Side-chain changes in a nanobody modelled against a HigA family antidote protein

Target, a HigA family addiction module antidote protein from Thalassobaculum: MSLEERPAPAIPLEHLSVSAYRLSKDVHVPKSRITVILRGERAISADTALRFARYVGTSVEFWMDLQARYDLGSAVREKKGDVEGSVTPPVAGH

Starting nanobody: QVQLQESGGGLVQAGGSLRLSCAAAGRTSSLAAVGWFRQAPGKEREFVGTMFLVRGITYYADSVKGRFIISRDNAKNTVYLQMNSLKPEDTAVYYCAALSRSSGSPYKYDYWGQGTQVTVSS

Modelled complex:
Amino acid sequence: MSLEERPAPAIPLEHLSVSAYRLSKDVHVPKSRITVILRGERAISADTALRFARYVGTSVEFWMDLQARYDLGSAVREKKGDVEGSVTPPVAGH
Amino acid sequence: QVQLQESGGGLVQAGGSLRLSCAAAGRTSSLAAVGWFRQAPGKEREFVGTMFLVRGITYYADSVKGRFIISRDNAKNTVYLQMNSLKPEDTAVYYCAALSRSSGSPYKYDYWGQGTQVTVSS
């Protein structure tokens, strides 16, 4: 039922005004990992969410929710037809 | 609890500039971010841009990137939206909104101003 939710990324992470280099140095995560995370090519782990939350001044849950909604949006765009074609929803008996 | 008040809206010619202000009062130390949204008649509210307050990190919607700049004056608890190279498509009611530091959602801002009208004539 709720698979139709399509959260747009609230934060296009590549477009933050802080560089991948500065972020990497300040939160102590390798720059290569930061770069792929900001491009949406790698998930934000719980450890990275803790570091981003402290650095940016948000809750940790902010970053985990951002990741979860991105994953849901991606799955809906890529898998919805396959899921709807293969998984039978509950139906009222006749 | 936080109160937000926008000001600085008005009528401006296409190609012109305008600066909006968002004055914050109350427990402003509890805020993580101040963002700007806009709504044209008959359209859904649209994200414009946001500043995370601790380090001043910003980001913008693609439609305004390079033309709009968010800045702040911490002494006045005020965030600004400098709008340059304005187009008729920028006509809308502009809202500032604030995200609590305790918020677990990047998509739902906790506090909202009343809005200020910006009209861009051709």

The site combined the target's N-terminal loop, running through P12 to V18, with a patch formed by helical Y55, V56, F62, D65, L66 and R69 and the connecting G57 to S59 loop. The nanobody met it with CDR2 and CDR3. Numbering is sequential along each chain, with no antibody scheme applied. All structures and outcomes were computed, and none was confirmed by experiment. Each design was made from, and compared with, the best so far, called the baseline.

The first design changed I to V at position 57 in CDR2, where isoleucine lay against the target's L16, V18 and Y55. It underperformed in silico. Valine kept L16 and V18 but no longer reached Y55. Although contacts appeared elsewhere, the shorter side chain probably filled this hydrophobic spot less well.

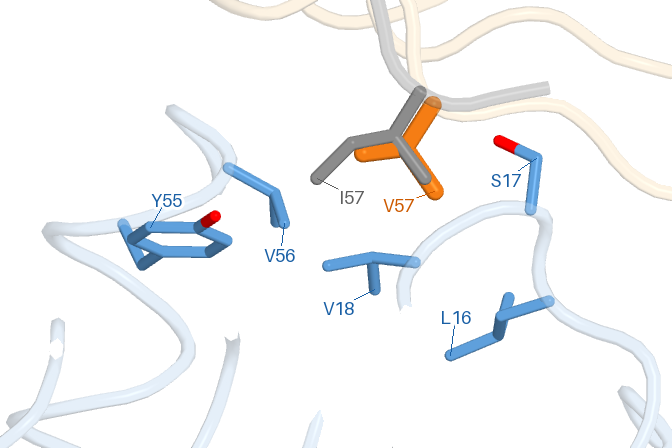
I to V at position 57 near the target's L16, V18 and Y55, with the old side chain gray, the new one orange and target residues blue. Dashes in these pictures mark polar contacts in a single prediction; the text goes by what most predictions agree on, which may be fewer bonds.

Next came T to F at position 58 in CDR2. Threonine had hydrogen bonded to the target's S17, alongside bonds made by its backbone. This design outperformed the baseline in silico and replaced it. The backbone bonds survived, and the ring rested against S17. Covering that residue was apparently worth more than a side-chain hydrogen bond.

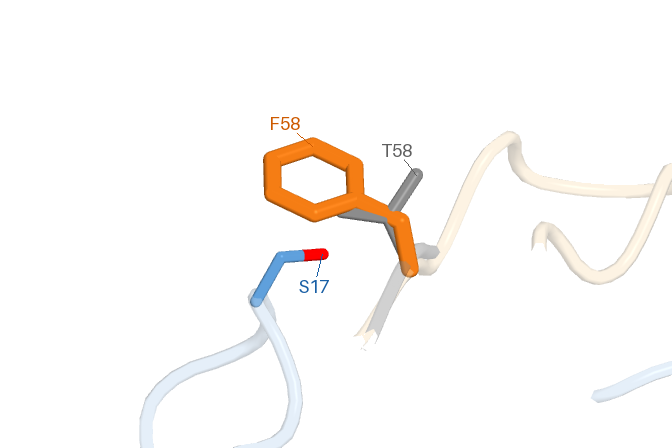
T to F at position 58, beside the target's S17.

In CDR3, S to T at position 105 altered a serine that hydrogen bonded to the target's D65. The design underperformed. Threonine only grazed D65, so its extra methyl group may have kept the hydroxyl from lining up with the carboxylate.

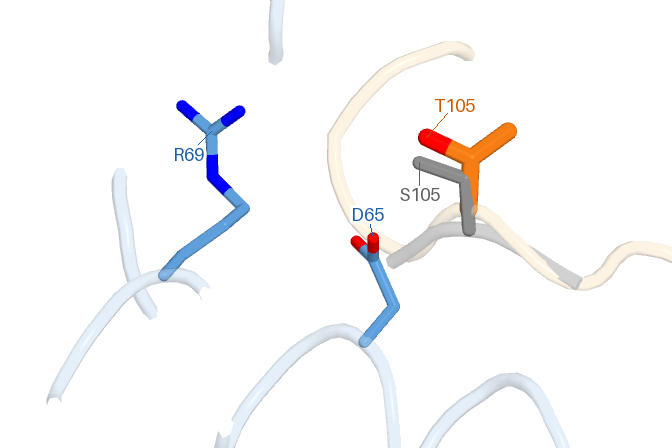
S to T at position 105, with the target's D65 and R69.

The change F to I at position 52 replaced a CDR2 ring that sat against the target's V56, T58 and F62. It underperformed by a wide margin, and the complex could not be modelled with confidence. Isoleucine is also hydrophobic, but it probably lacked the broad, flat face needed to span these residues.

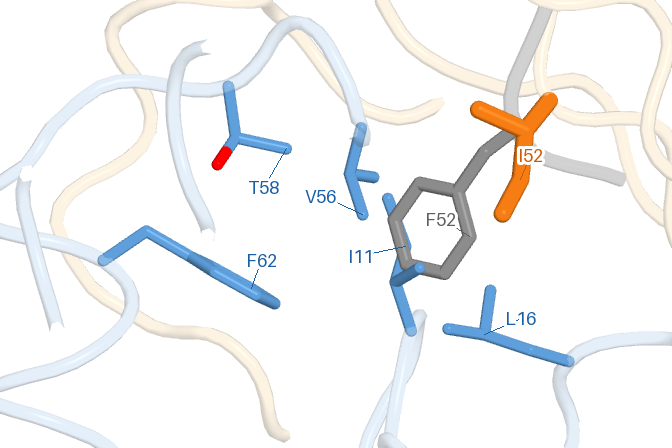
F to I at position 52, among the target's I11, L16, V56, T58 and F62.

R to Y at position 101 followed, in CDR3. Arginine had touched the target's G57 and paired its backbone with that of S59. The design greatly underperformed and gave no reliable binding geometry. Tyrosine could in principle make the same backbone bond, so the contacts left the cause unclear, though a rigid ring may have fitted poorly against this loop.

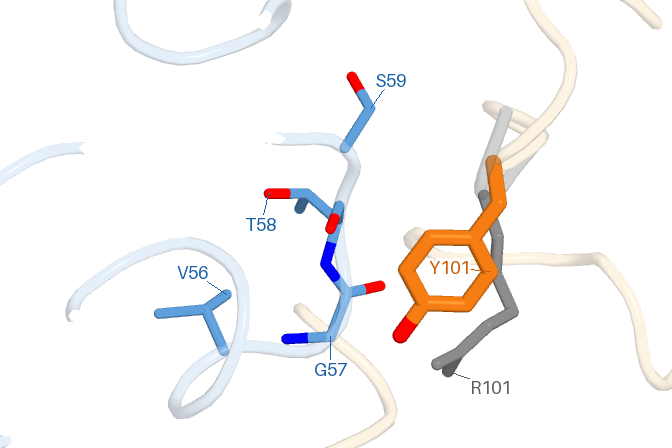
R to Y at position 101, laid onto the earlier design's pose beside the target's V56 to S59.

Another design changed I to P at position 57, the residue touching the target's L16, V18 and Y55. It underperformed severely, with no trustworthy placement on the target. Like valine, proline has less reach than isoleucine. It also restricts the backbone, which may have disturbed the neighbouring bonds between binder position 58 and the target's S17.

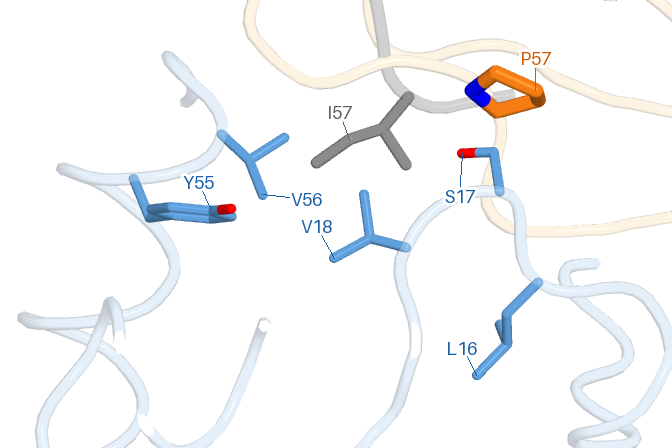
I to P at position 57, near the target's L16, S17, V18, Y55 and V56.

With Y to K at position 59, the change fell on a CDR2 tyrosine lying across the target's I11, P12 and L16. The design underperformed heavily in silico. Lysine retained only L16. A flexible, charged side chain was probably a poor substitute for a ring on this nonpolar stretch.

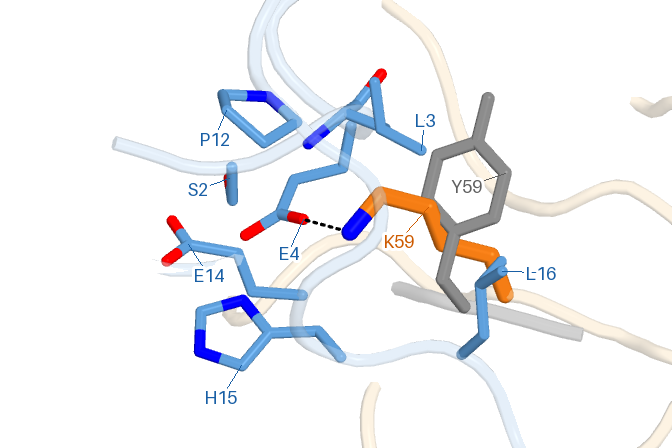
Y to K at position 59, with target residues including P12, H15 and L16.

G to N at position 56 added a side chain where a CDR2 glycine had just brushed the target's S17. The design performed about level with the baseline, which was kept. Asparagine made equally little contact, suggesting that the position lay at the edge of the interface.

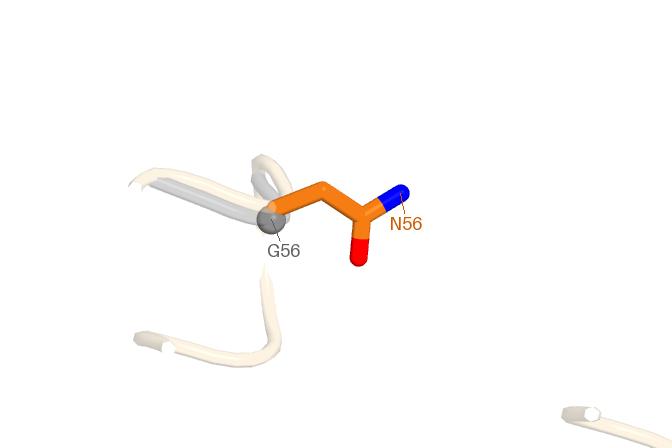
G to N at position 56, with no target residue close enough to be drawn.

The next change was K to Y at position 108, a CDR3 lysine with no consistent target contact. This design outperformed in silico and became the baseline. Tyrosine settled against the target's P7. Binder Y107 gained a backbone hydrogen bond with the target's A8, and binder R45 and W112 reached the target's L3. Aromatic rings pack well on proline, and this pairing may have steadied the target's N-terminal loop against the nanobody.

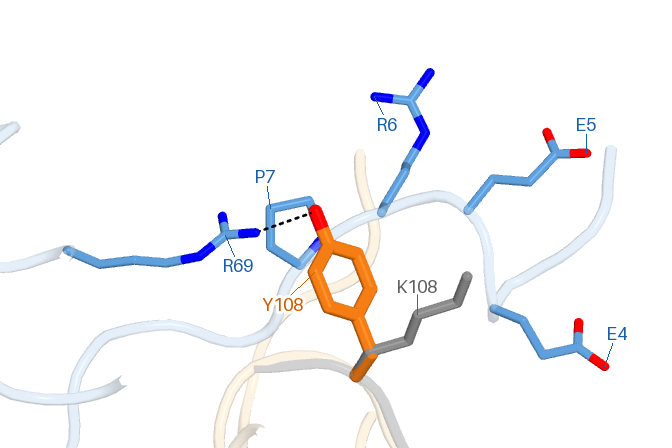
K to Y at position 108, with the target's E4 to P7 and R69.

Two CDR3 changes were then combined, P to K at position 106 and Y to N at position 107. Proline had nestled among the target's I11, F62, D65 and L66. Tyrosine had touched its P7, P9, A10, D65, L66 and R69 and hydrogen bonded to the backbones of A8 and L66. The design underperformed drastically, and no confident complex emerged. Both changes put polar side chains into largely nonpolar surroundings, but this design could not separate their effects.

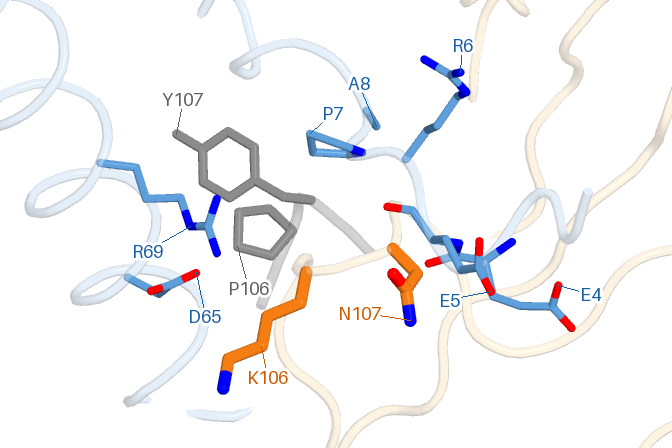
P to K at position 106 and Y to N at position 107, laid onto the earlier design's pose near the target's E4 to A8, D65 and R69.

P to K at position 106 was also made alone, removing the proline from the target's I11, F62, D65 and L66. It too underperformed by a large margin and yielded no dependable pose. Despite the nearby acidic D65, lysine probably suited neither the hydrophobic recess nor the loop shape that proline imposed. This change was enough to cause a large loss, leaving the effect of asparagine at position 107 unknown.

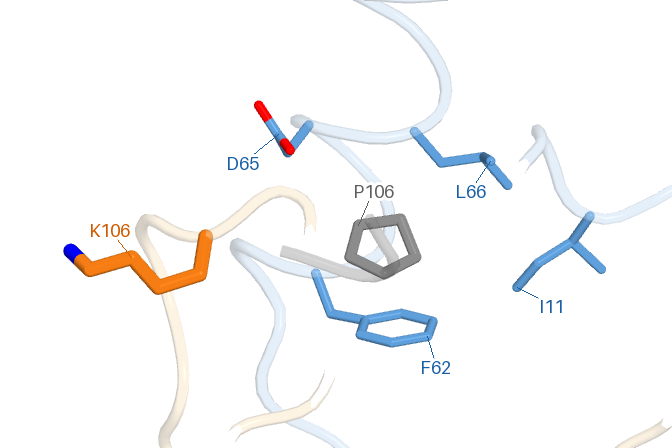
P to K at position 106, laid onto the earlier design's pose among the target's I11, F62, D65 and L66.

F to T at position 58 restored the starting residue where the ring had covered the target's S17. The design markedly underperformed the baseline. Threonine regained its hydrogen bond to S17, but elsewhere binder E44 lost a salt bridge to the target's R6, binder S105 its bond to D65, and binder P106 its contact with I11. The ring may therefore have helped seat the whole nanobody.

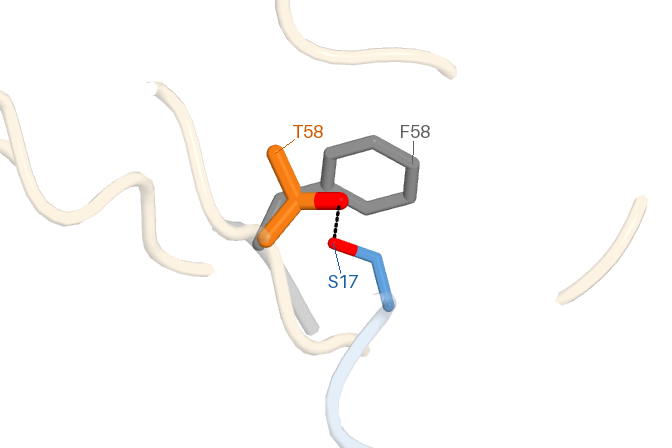
F to T at position 58, next to the target's S17.

Another pair joined A to S at position 32 in CDR1 with Y to I at position 109 in CDR3. Alanine had lightly touched the target's G57 and T58, while tyrosine rested on its A8. The design underperformed sharply, and its placement was too uncertain to read. An added hydroxyl near the target's loop, the loss of the ring, or both could have been responsible.

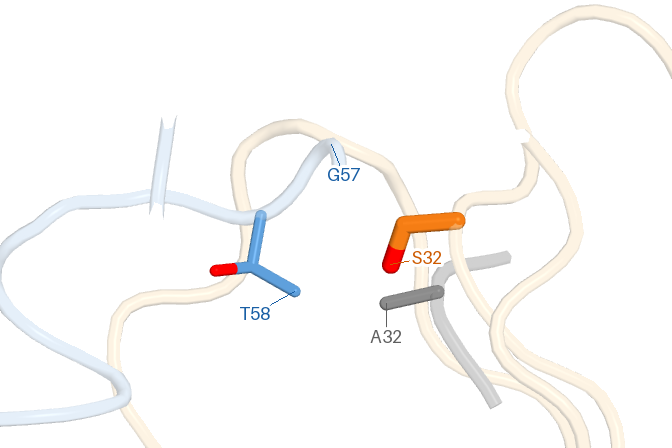
A to S at position 32, near the target's G57 and T58.

Y to I at position 59 was then paired with Y to F at position 109. The former tyrosine had contacted the target's I11, P12 and L16, and the latter its A8. This design greatly underperformed in silico. Isoleucine kept those contacts and added L13 and H15, while phenylalanine touched the target's I11 instead of A8. The framework lost its contacts with the target's L3, R6 and P9. The N-terminal loop appeared to have shifted unfavorably, though neither change could be singled out.

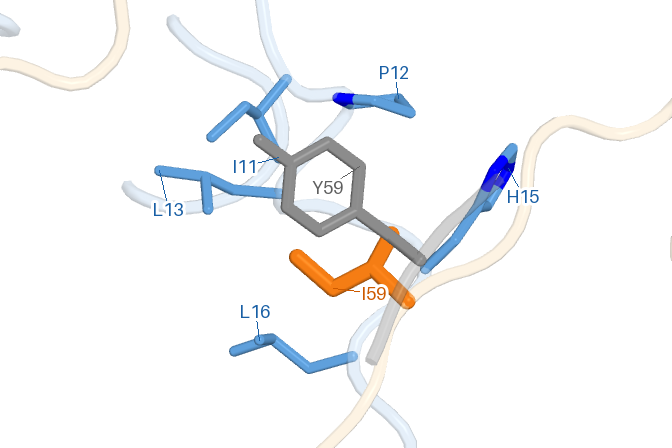
Y to I at position 59, with the target's I11, P12, L13, H15 and L16.

F to Y at position 58 added a hydroxyl to the ring lying on the target's S17. The result was essentially a tie, and phenylalanine stayed. Tyrosine made the same backbone bonds and packing, which suggested that the ring mattered and the hydroxyl added little.

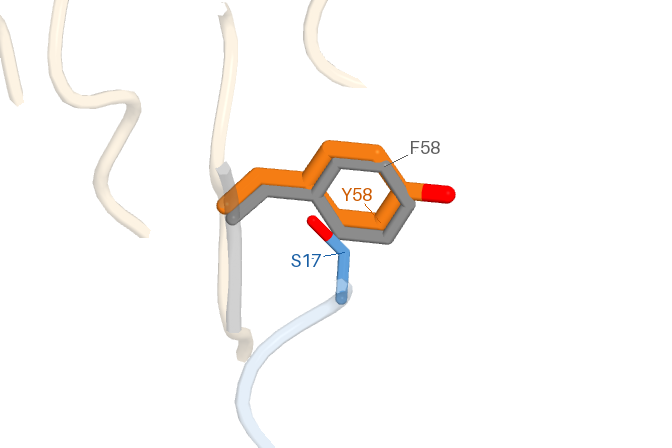
F to Y at position 58, against the target's S17.

In CDR3, L to I at position 99 came together with S to L at position 100. Leucine had touched the target's F62, and serine had no stable target contact. The design outperformed the baseline in silico, and both changes were kept. Isoleucine still met F62, the new leucine made no steady contact, and binder W112 lost the target's L3. These contacts did not explain the gain. CDR3 may have been better shaped, but the credit could not be assigned to either change.

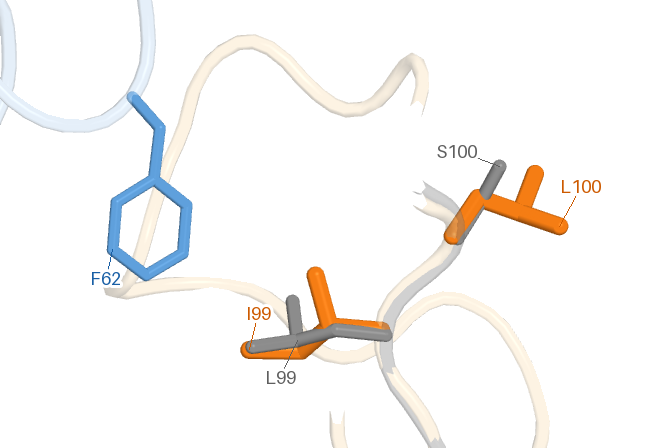
L to I at position 99 and S to L at position 100, with the target's F62.

That design was the best overall and far outperformed the starting nanobody in silico. It carried F58, I99, L100 and Y108. In its confidently predicted interface, Y108 also packed against and hydrogen bonded to the target's R69.

Final nanobody: QVQLQESGGGLVQAGGSLRLSCAAAGRTSSLAAVGWFRQAPGKEREFVGTMFLVRGIFYYADSVKGRFIISRDNAKNTVYLQMNSLKPEDTAVYYCAAILRSSGSPYYYDYWGQGTQVTVSS

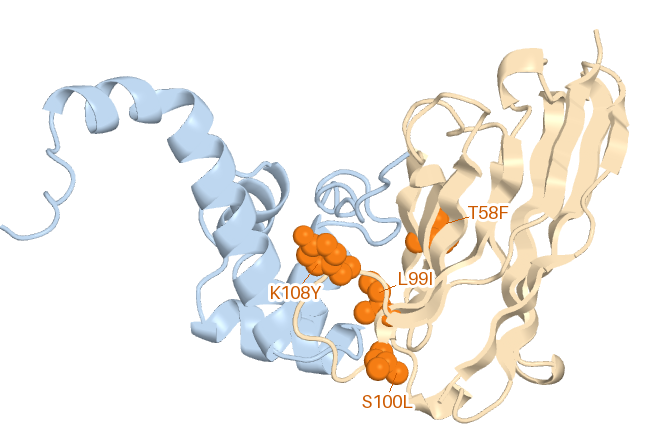
The final complex, with the target pale blue, the nanobody pale orange and side chains that differ from the start as orange spheres.

Against this target, the predictions favored close nonpolar packing supported by backbone hydrogen bonds. In CDR2, that meant phenylalanine at position 52 over the target's V56, T58 and F62, isoleucine at 57 to reach its Y55, either phenylalanine or tyrosine at 58 over its S17, and tyrosine at 59 along its I11, P12 and L16.

In CDR3, they favored arginine at position 101 beside the target's G57 and S59, serine at 105 for its D65, proline at 106 in the recess by its F62 and L66, and tyrosine at 108 on its P7. Isoleucine at 99 and leucine at 100 were supported only as a pair. Binder Y107 and Y109 lay along the target's N-terminal loop, as did framework F37, E44, R45 and F47, but none was changed alone.

The predictions disfavored lysine at binder positions 59 and 106, smaller side chains at 52, 57 and 58, threonine at 105 and tyrosine at 101. Added contacts or a restored side-chain hydrogen bond did not by themselves improve predicted binding.